# Substitutions in a minibinder against a DjlA N-terminal domain-containing protein

The target was the co-chaperone DjlA N-terminal domain-containing protein from Halomonadaceae.

Target sequence: MSMMASLQRWINEVSDSGSVAAEPDLRLATAVLLCEVVRADYQVEEVELQLMREQLSKQFQLDGEQLDELMNLAREEAESAVDHHRFVRELRDHWGYEQRVGLVQQMWALSWSDGAKDALEEHRIRALADLLHVSHSDFVRTRMVEQNRAAAEGKERN

Starting minibinder sequence: MNLEEIEEEMEKLMPERWRLVKELVRMQRRGEGNSELFKELLEKLKKVEARLAKLKEEEEEEKAKEKEENEEKQ

The predicted pose of the binder on its target:
């Protein structure tokens, strides 16, 4: 009940702005799934959060206050023990295949953003990719693309 | 198994895998990554992932058979 009320308030607030009334669930659903990747261990890195903010801002054309509220709601949802099936279903029902592959690629970009990795990170992204019905070949391809980009941009320089 | 049965079993297992992943992450965040329970849940996760991988192979085989059958009817 309280989670539905929080979600409803956020939807109403964005709808009053008048820009994208038909897609509030997709924005929260995207943010929740990205939050699952960002919290890979005990150490939440500001670099990962900043990249996530940049991704969401560009993808959904959100201003700073809307983005802050989205991030807060998404963090709360990701921390809860609540089943995330409804968010995944909303993305599957409203996005085409390529958009879902793009989300998996975003997850890999966050995973590589500061070089910190743990053993469960690949399991998390794999589970989310399967729930989004993204093929194994595209899962591997997006991992390799973002791994190579990260190596080229930051960790190969002295 | 037919395509409907494969998809139905996958729909049951994918949420279970996600639930296991979330619990393992929460345990690791609490410093319980070396506990016996963590190891048991990780092994359960591996079994679920292996079953899902096998189901995905069967799904691709069934889809290929259906495509082949449709082309032969032309």
């Amino acid at each position: 009940m309280s989670m539905m009320a929080s979600l409803q308030r956020w939807i109403n607030e964005v709808s009053d702005s008048g820009s994208v009334a038909a897609e509030p669930d997709l924005r929260l659903a995207t943010a929740v799934l990205l939050c699952e990747v960002v919290r890979a261990d005990y150490q939440v890195e500001e670099v990962e959060l900043q990249l996530m903010r940049e991704q969401l801002s560009k993808q959904f054309q959100l201003d700073g206050e809307q983005l802050d509220e989205l991030m807060n709601l998404a963090r709360e949802e990701a921390e809860s023990a609540v089943d995330h099936h409804r968010f995944v279903r909303e993305l599957r029902d409203h996005w085409g295949y390529e958009q879902r592959v793009g989300l998996v690629q975003q997850m890999w970009a966050l995973s590589w953003s500061d070089g910190a990795k743990d053993a469960l990170e690949e399991h998390r992204i794999r589970a989310l990719a399967d729930l989004l019905h993204v093929s194994h070949s595209d899962f591997v391809r997006t991992r390799m693309v973002e791994q190579n980009r990260a190596a080229a941009e930051g960790k190969e320089r002295n | 198994m037919n395509l409907e049965e494969i998809e139905e079993e996958m729909e049951k297992l994918m949420p279970e895998r996600w639930r296991l992943v979330k619990e393992l992450v929460r345990m690791q965040r609490r410093g319980e990554g070396n506990s016996e329970l963590f190891k048991e849940l990780l092994e359960k996760l591996k079994k679920v992932e292996a079953r899902l991988a096998k189901l995905k192979e069967e799904e691709e085989e069934e889809k290929a058979k259906e495509k082949e059958e449709n082309e032969e009817k032309q």

All structures and binding effects were predicted by computation, not measured.

## E11→K and Q28→N

The starting sequence served as the first working design. On its first helix, E11 grazed target H133 and Q28 rested against target L120. The mutant carrying E11→K and Q28→N was predicted to bind more weakly and was set aside. It could not be placed reliably on the target, and the effects of the charge reversal and the shorter amide could not be separated.

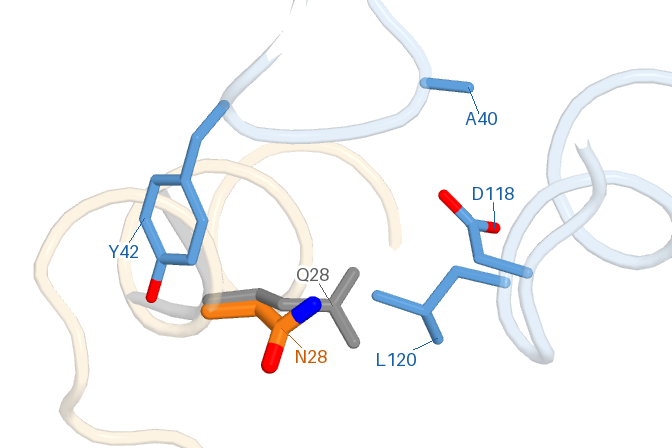
Q28→N, laid onto the earlier design's pose, near target A40, Y42, D118 and L120, with the old side chain gray, the new one orange and target residues blue. Only one of the repeated predictions is pictured each time, with dashes for its possible hydrogen bonds; some don't hold up in repeat predictions, and the text doesn't count them.

## M14→F, R26→A and Q28→E

These substitutions all lay on the first helix, where M14 met target D130 and L131, R26 brushed target A81, and Q28 met target L120. Predicted binding was essentially unchanged, and the starting design was retained. F14 kept the methionine's partners, A26 had no lasting contact, and E28 sat near the like charge of target D118. Small gains and losses may have cancelled.

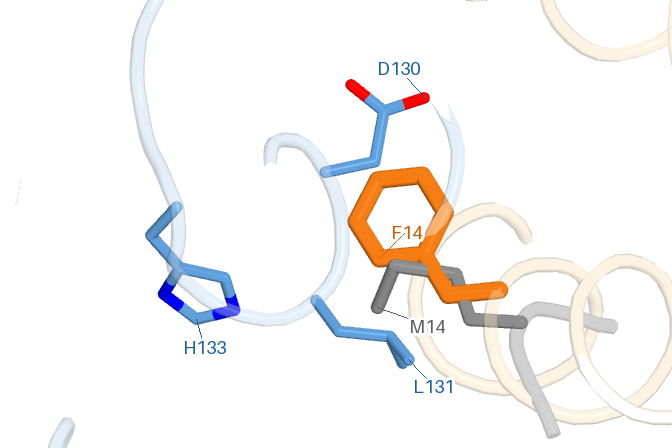
M14→F beside target D130, L131 and H133.

## V25→D

V25, on the first helix, lay against target L120 and R124. With aspartate there, the mutant came out level in the prediction and was not adopted. D25 formed a salt bridge with R124, which plausibly compensated for the lost nonpolar contact.

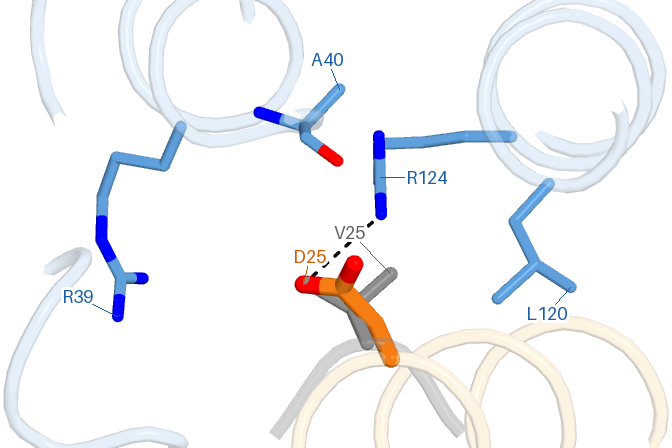
V25→D among target R39, A40, L120 and R124.

## K22→H, Q28→Y and E49→T

Besides Q28 at target L120, this mutant altered K22, which formed a salt bridge with target E36, and E49 on the second helix, which hydrogen-bonded to target H123 and paired with target R126. It underperformed in silico and was discarded. Its placement was uncertain. Losing the charge pairs was a possible cause, although the bulk of Y28 could also have contributed.

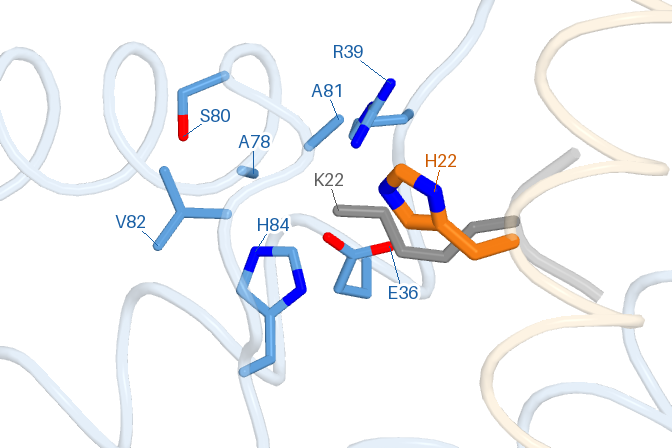
K22→H near target E36, R39, A78, S80, A81, V82 and H84.

## M14→F, K46→E and A53→L

M14 contacted target D130 and L131, whereas K46 and A53, on the second helix, had no persistent partners. The triple mutant was predicted to bind more tightly and became the working design. F14 lay against D130, E46 lightly touched target H123, and L53 reached target H136, while binder W18 lost contact with target R124. The longer leucine may have extended the buried surface, but no single substitution could be credited.

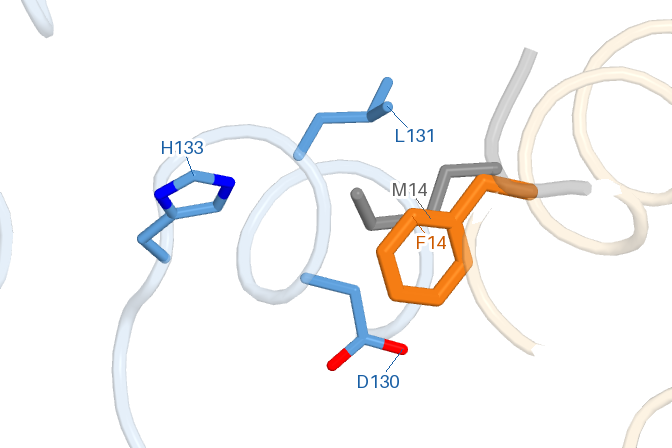
M14→F with target D130, L131 and H133.

## L24→Y

L24, on the first helix, made a nonpolar contact with target L120. Replacing it with tyrosine was expected to hurt considerably, so leucine stayed. No dependable binding geometry emerged. A larger, more polar ring probably fitted poorly where the two leucines had met.

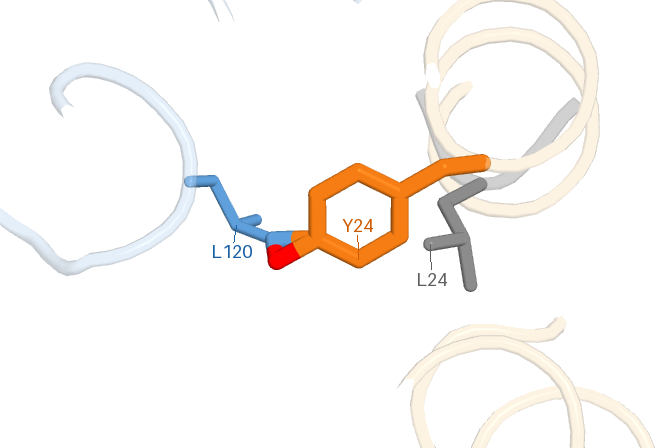
L24→Y next to target L120.

## F14→Y

F14 rested against target D130, and tyrosine added only a hydroxyl to its ring. This mutant came out behind in the prediction and was dropped. Y14 still met D130, so the contacts did not explain the difference.

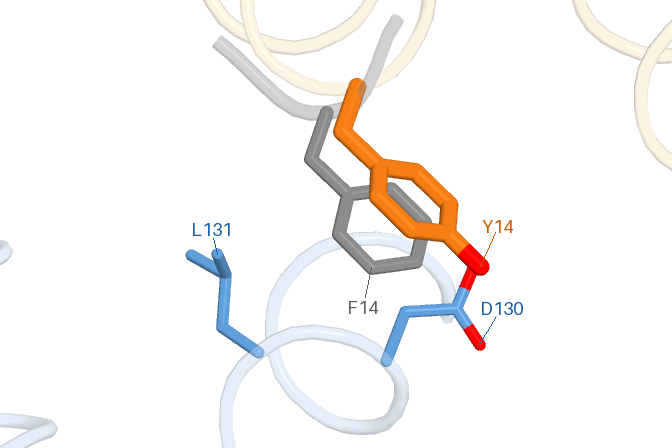
F14→Y beside target D130 and L131.

## L42→R and E46→A

On the second helix, L42 and E46 made only glancing contact with target L120 and H123, respectively. Weaker binding was predicted for the double mutant, which was not kept. Its position on the target was unresolved. Both substitutions made the binder more positive, perhaps unfavorably near target R124 and R126.

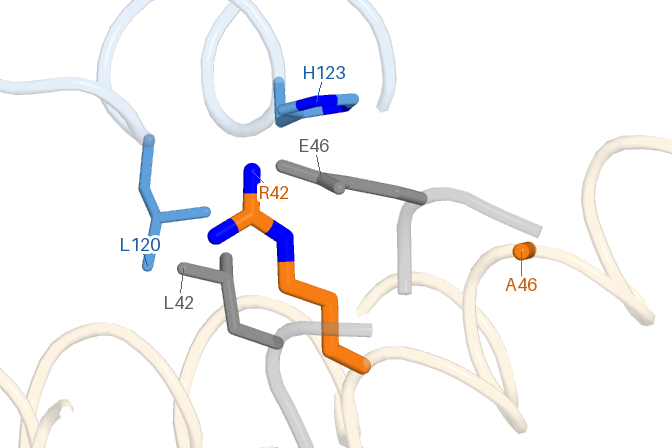
L42→R and E46→A near target L120 and H123.

## K22→Y

In the working design, K22 no longer held a stable contact with the target. The tyrosine mutant underperformed in silico, and lysine was retained. Y22 found no steady partner either, leaving the result unexplained by contacts, though it did remove the option of pairing with target E36.

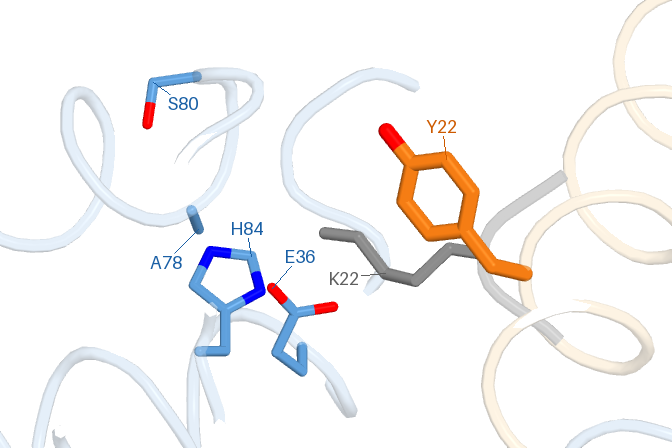
K22→Y near target E36, A78, S80 and H84.

## E49→Q

E49 lay against target H123 and R126, with a hydrogen bond to the former and a salt bridge to the latter. The glutamine mutant was predicted to bind much more weakly and was rejected. It could not be positioned with confidence. Because glutamine preserves the size of glutamate but not its charge, the pairing with R126 was probably important.

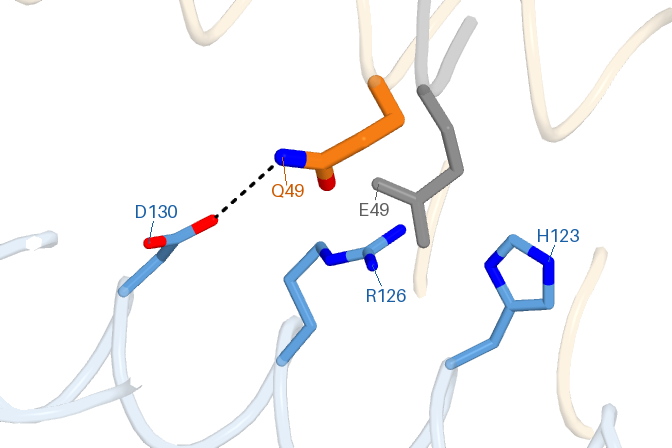
E49→Q with target H123, R126 and D130.

## L42→Y

Binder L42 only skimmed target L120. Tyrosine at this position was expected to help, and the mutant became the working design. The new ring settled against L120 and its hydroxyl could account for a new hydrogen bond to target H123. Tyrosine apparently supplied both the reach and the polar tip that leucine lacked.

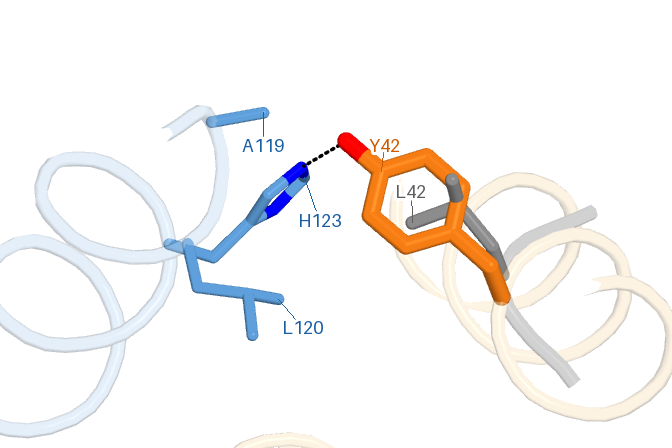
L42→Y beside target A119, L120 and H123.

## Q28→H

Q28 still leaned on target L120. Histidine made no appreciable difference to the prediction and was not carried forward. H28 had no lasting partner, and binder F38 also lost touch with L120, suggesting that these particular contacts contributed little.

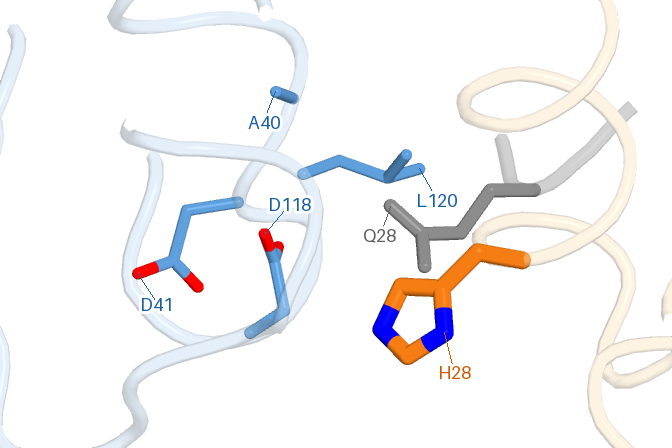
Q28→H near target A40, D41, D118 and L120.

## R17→Q

R17, on the first helix, lay against target A127 and D130 and formed a salt bridge with D130. The glutamine mutant came out far ahead in the prediction and replaced the working design. Q17 kept the A127 contact and hydrogen-bonded to D130. Elsewhere, binder F14 exchanged target L131 for H133, W18 gained L131, and E49 gained close contact with R126, while K22 lost a hydrogen bond to the backbone of target A78. The shorter, neutral side chain may have let the helices seat better, and may have relieved repulsion from target R126.

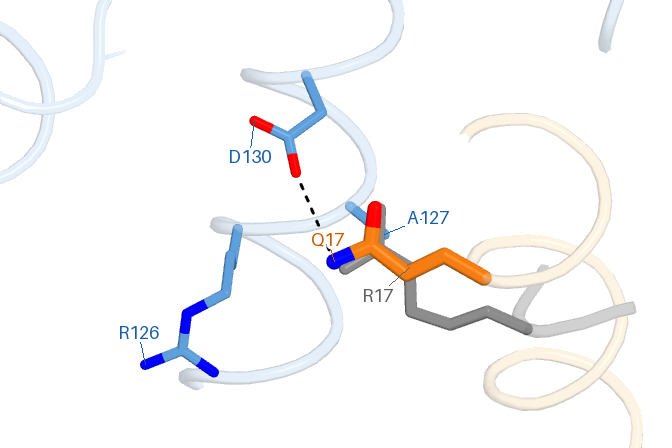
R17→Q with target R126, A127 and D130.

## R29→E, Y42→I and E49→L

Binder R29 hydrogen-bonded to the backbone of target R39, binder Y42 engaged target L120 and H123, and E49 held target H123 and R126. Substituting all three was expected to hurt, and the working design stood. E29 met target D41 and Y42, making a backbone hydrogen bond to the latter. However, I42 had no stable partner, L49 only grazed H123 and R126, and binder L53 lost target H136. The missing polar contacts on the second helix were a likely cause, consistent with the single substitutions at 42 and 49.

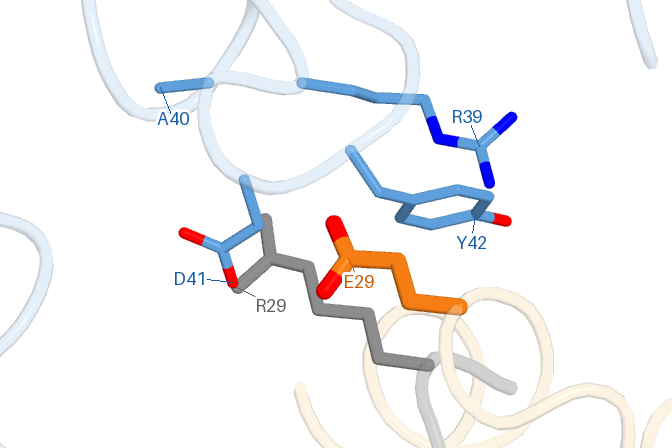
R29→E near target R39, A40, D41 and Y42.

## V25→D and Q28→E

V25 contacted target L120 and R124, and Q28 contacted L120. With both positions acidic, the mutant was predicted to bind more tightly and became the working design. D25 formed salt bridges with target R39 and R124, E28 also paired with R39, and binder R29 gained a salt bridge with target D41. E28 remained close to the like charge of target D118. Each substitution had appeared earlier in a neutral mutant, so the gain may have required their joint engagement of R39, or the substitutions adopted in between.

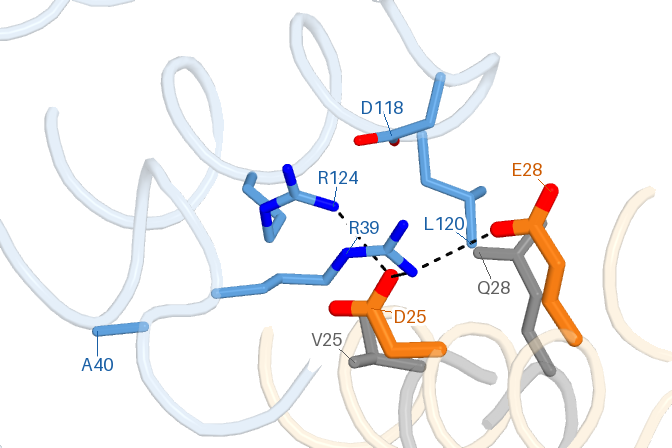
V25→D and Q28→E among target R39, A40, D118, L120 and R124.

## W18→D

W18, on the first helix, spread across target E36, R124, A127, L128 and L131. The aspartate mutant performed about equally in silico, and tryptophan was kept. D18 retained the L131 contact and hydrogen-bonded to target H85. That bond may have offset some lost surface, but the contacts did not fully explain the tolerance of so drastic a change.

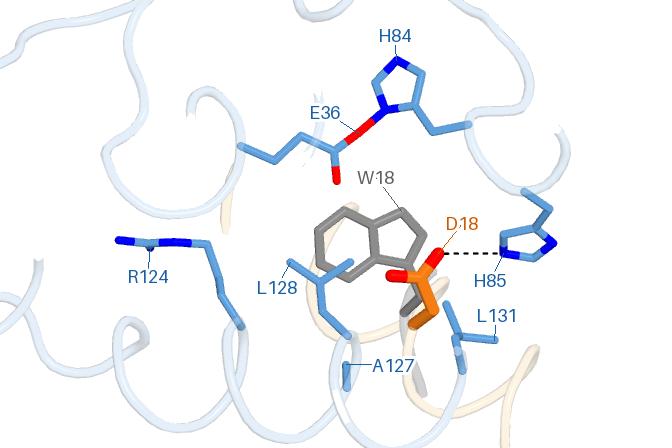
W18→D with target E36, H84, H85, R124, A127, L128 and L131.

## The final design and what the predictions favored

The best design carried M14→F, R17→Q, V25→D, Q28→E, L42→Y, K46→E and A53→L. It was predicted to bind much more tightly than the starting design, with a confidently modelled interface.

Final sequence: MNLEEIEEEMEKLFPEQWRLVKELDRMERRGEGNSELFKELYEKLEKVEARLLKLKEEEEEEKAKEKEENEEKQ

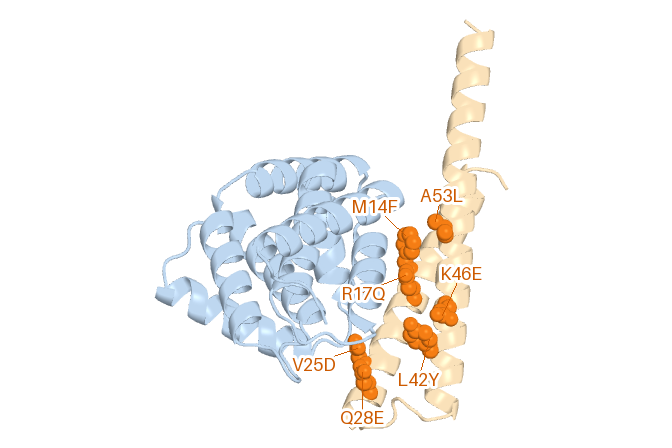
The final complex, with the target pale blue, the binder pale orange and the side chains that differ from the start shown as orange spheres.

The modelled interface centered on the target helix running from L120 to L131. Along it, the predictions favored leucine at binder position 24 against L120, tyrosine at 42 to reach L120 and H123, glutamate at 49 for H123 and R126, and neutral glutamine over arginine at 17, facing A127 and D130. Binder V21 and L45 added nonpolar contact around H123, and K56 paired with D130, though none of these was varied.

At the edges, the predictions favored acids at binder positions 25 and 28 together, facing target R39 and R124, and the combination of F14, E46 and L53. Binder K22 and R29 paired with target E36 and D41 in the final model, while position 18 accepted aspartate despite the broad contact made by tryptophan. The predictions argued most strongly against removing the charge at 49 or placing tyrosine at 24, and also disfavored tyrosine at 14 and 22.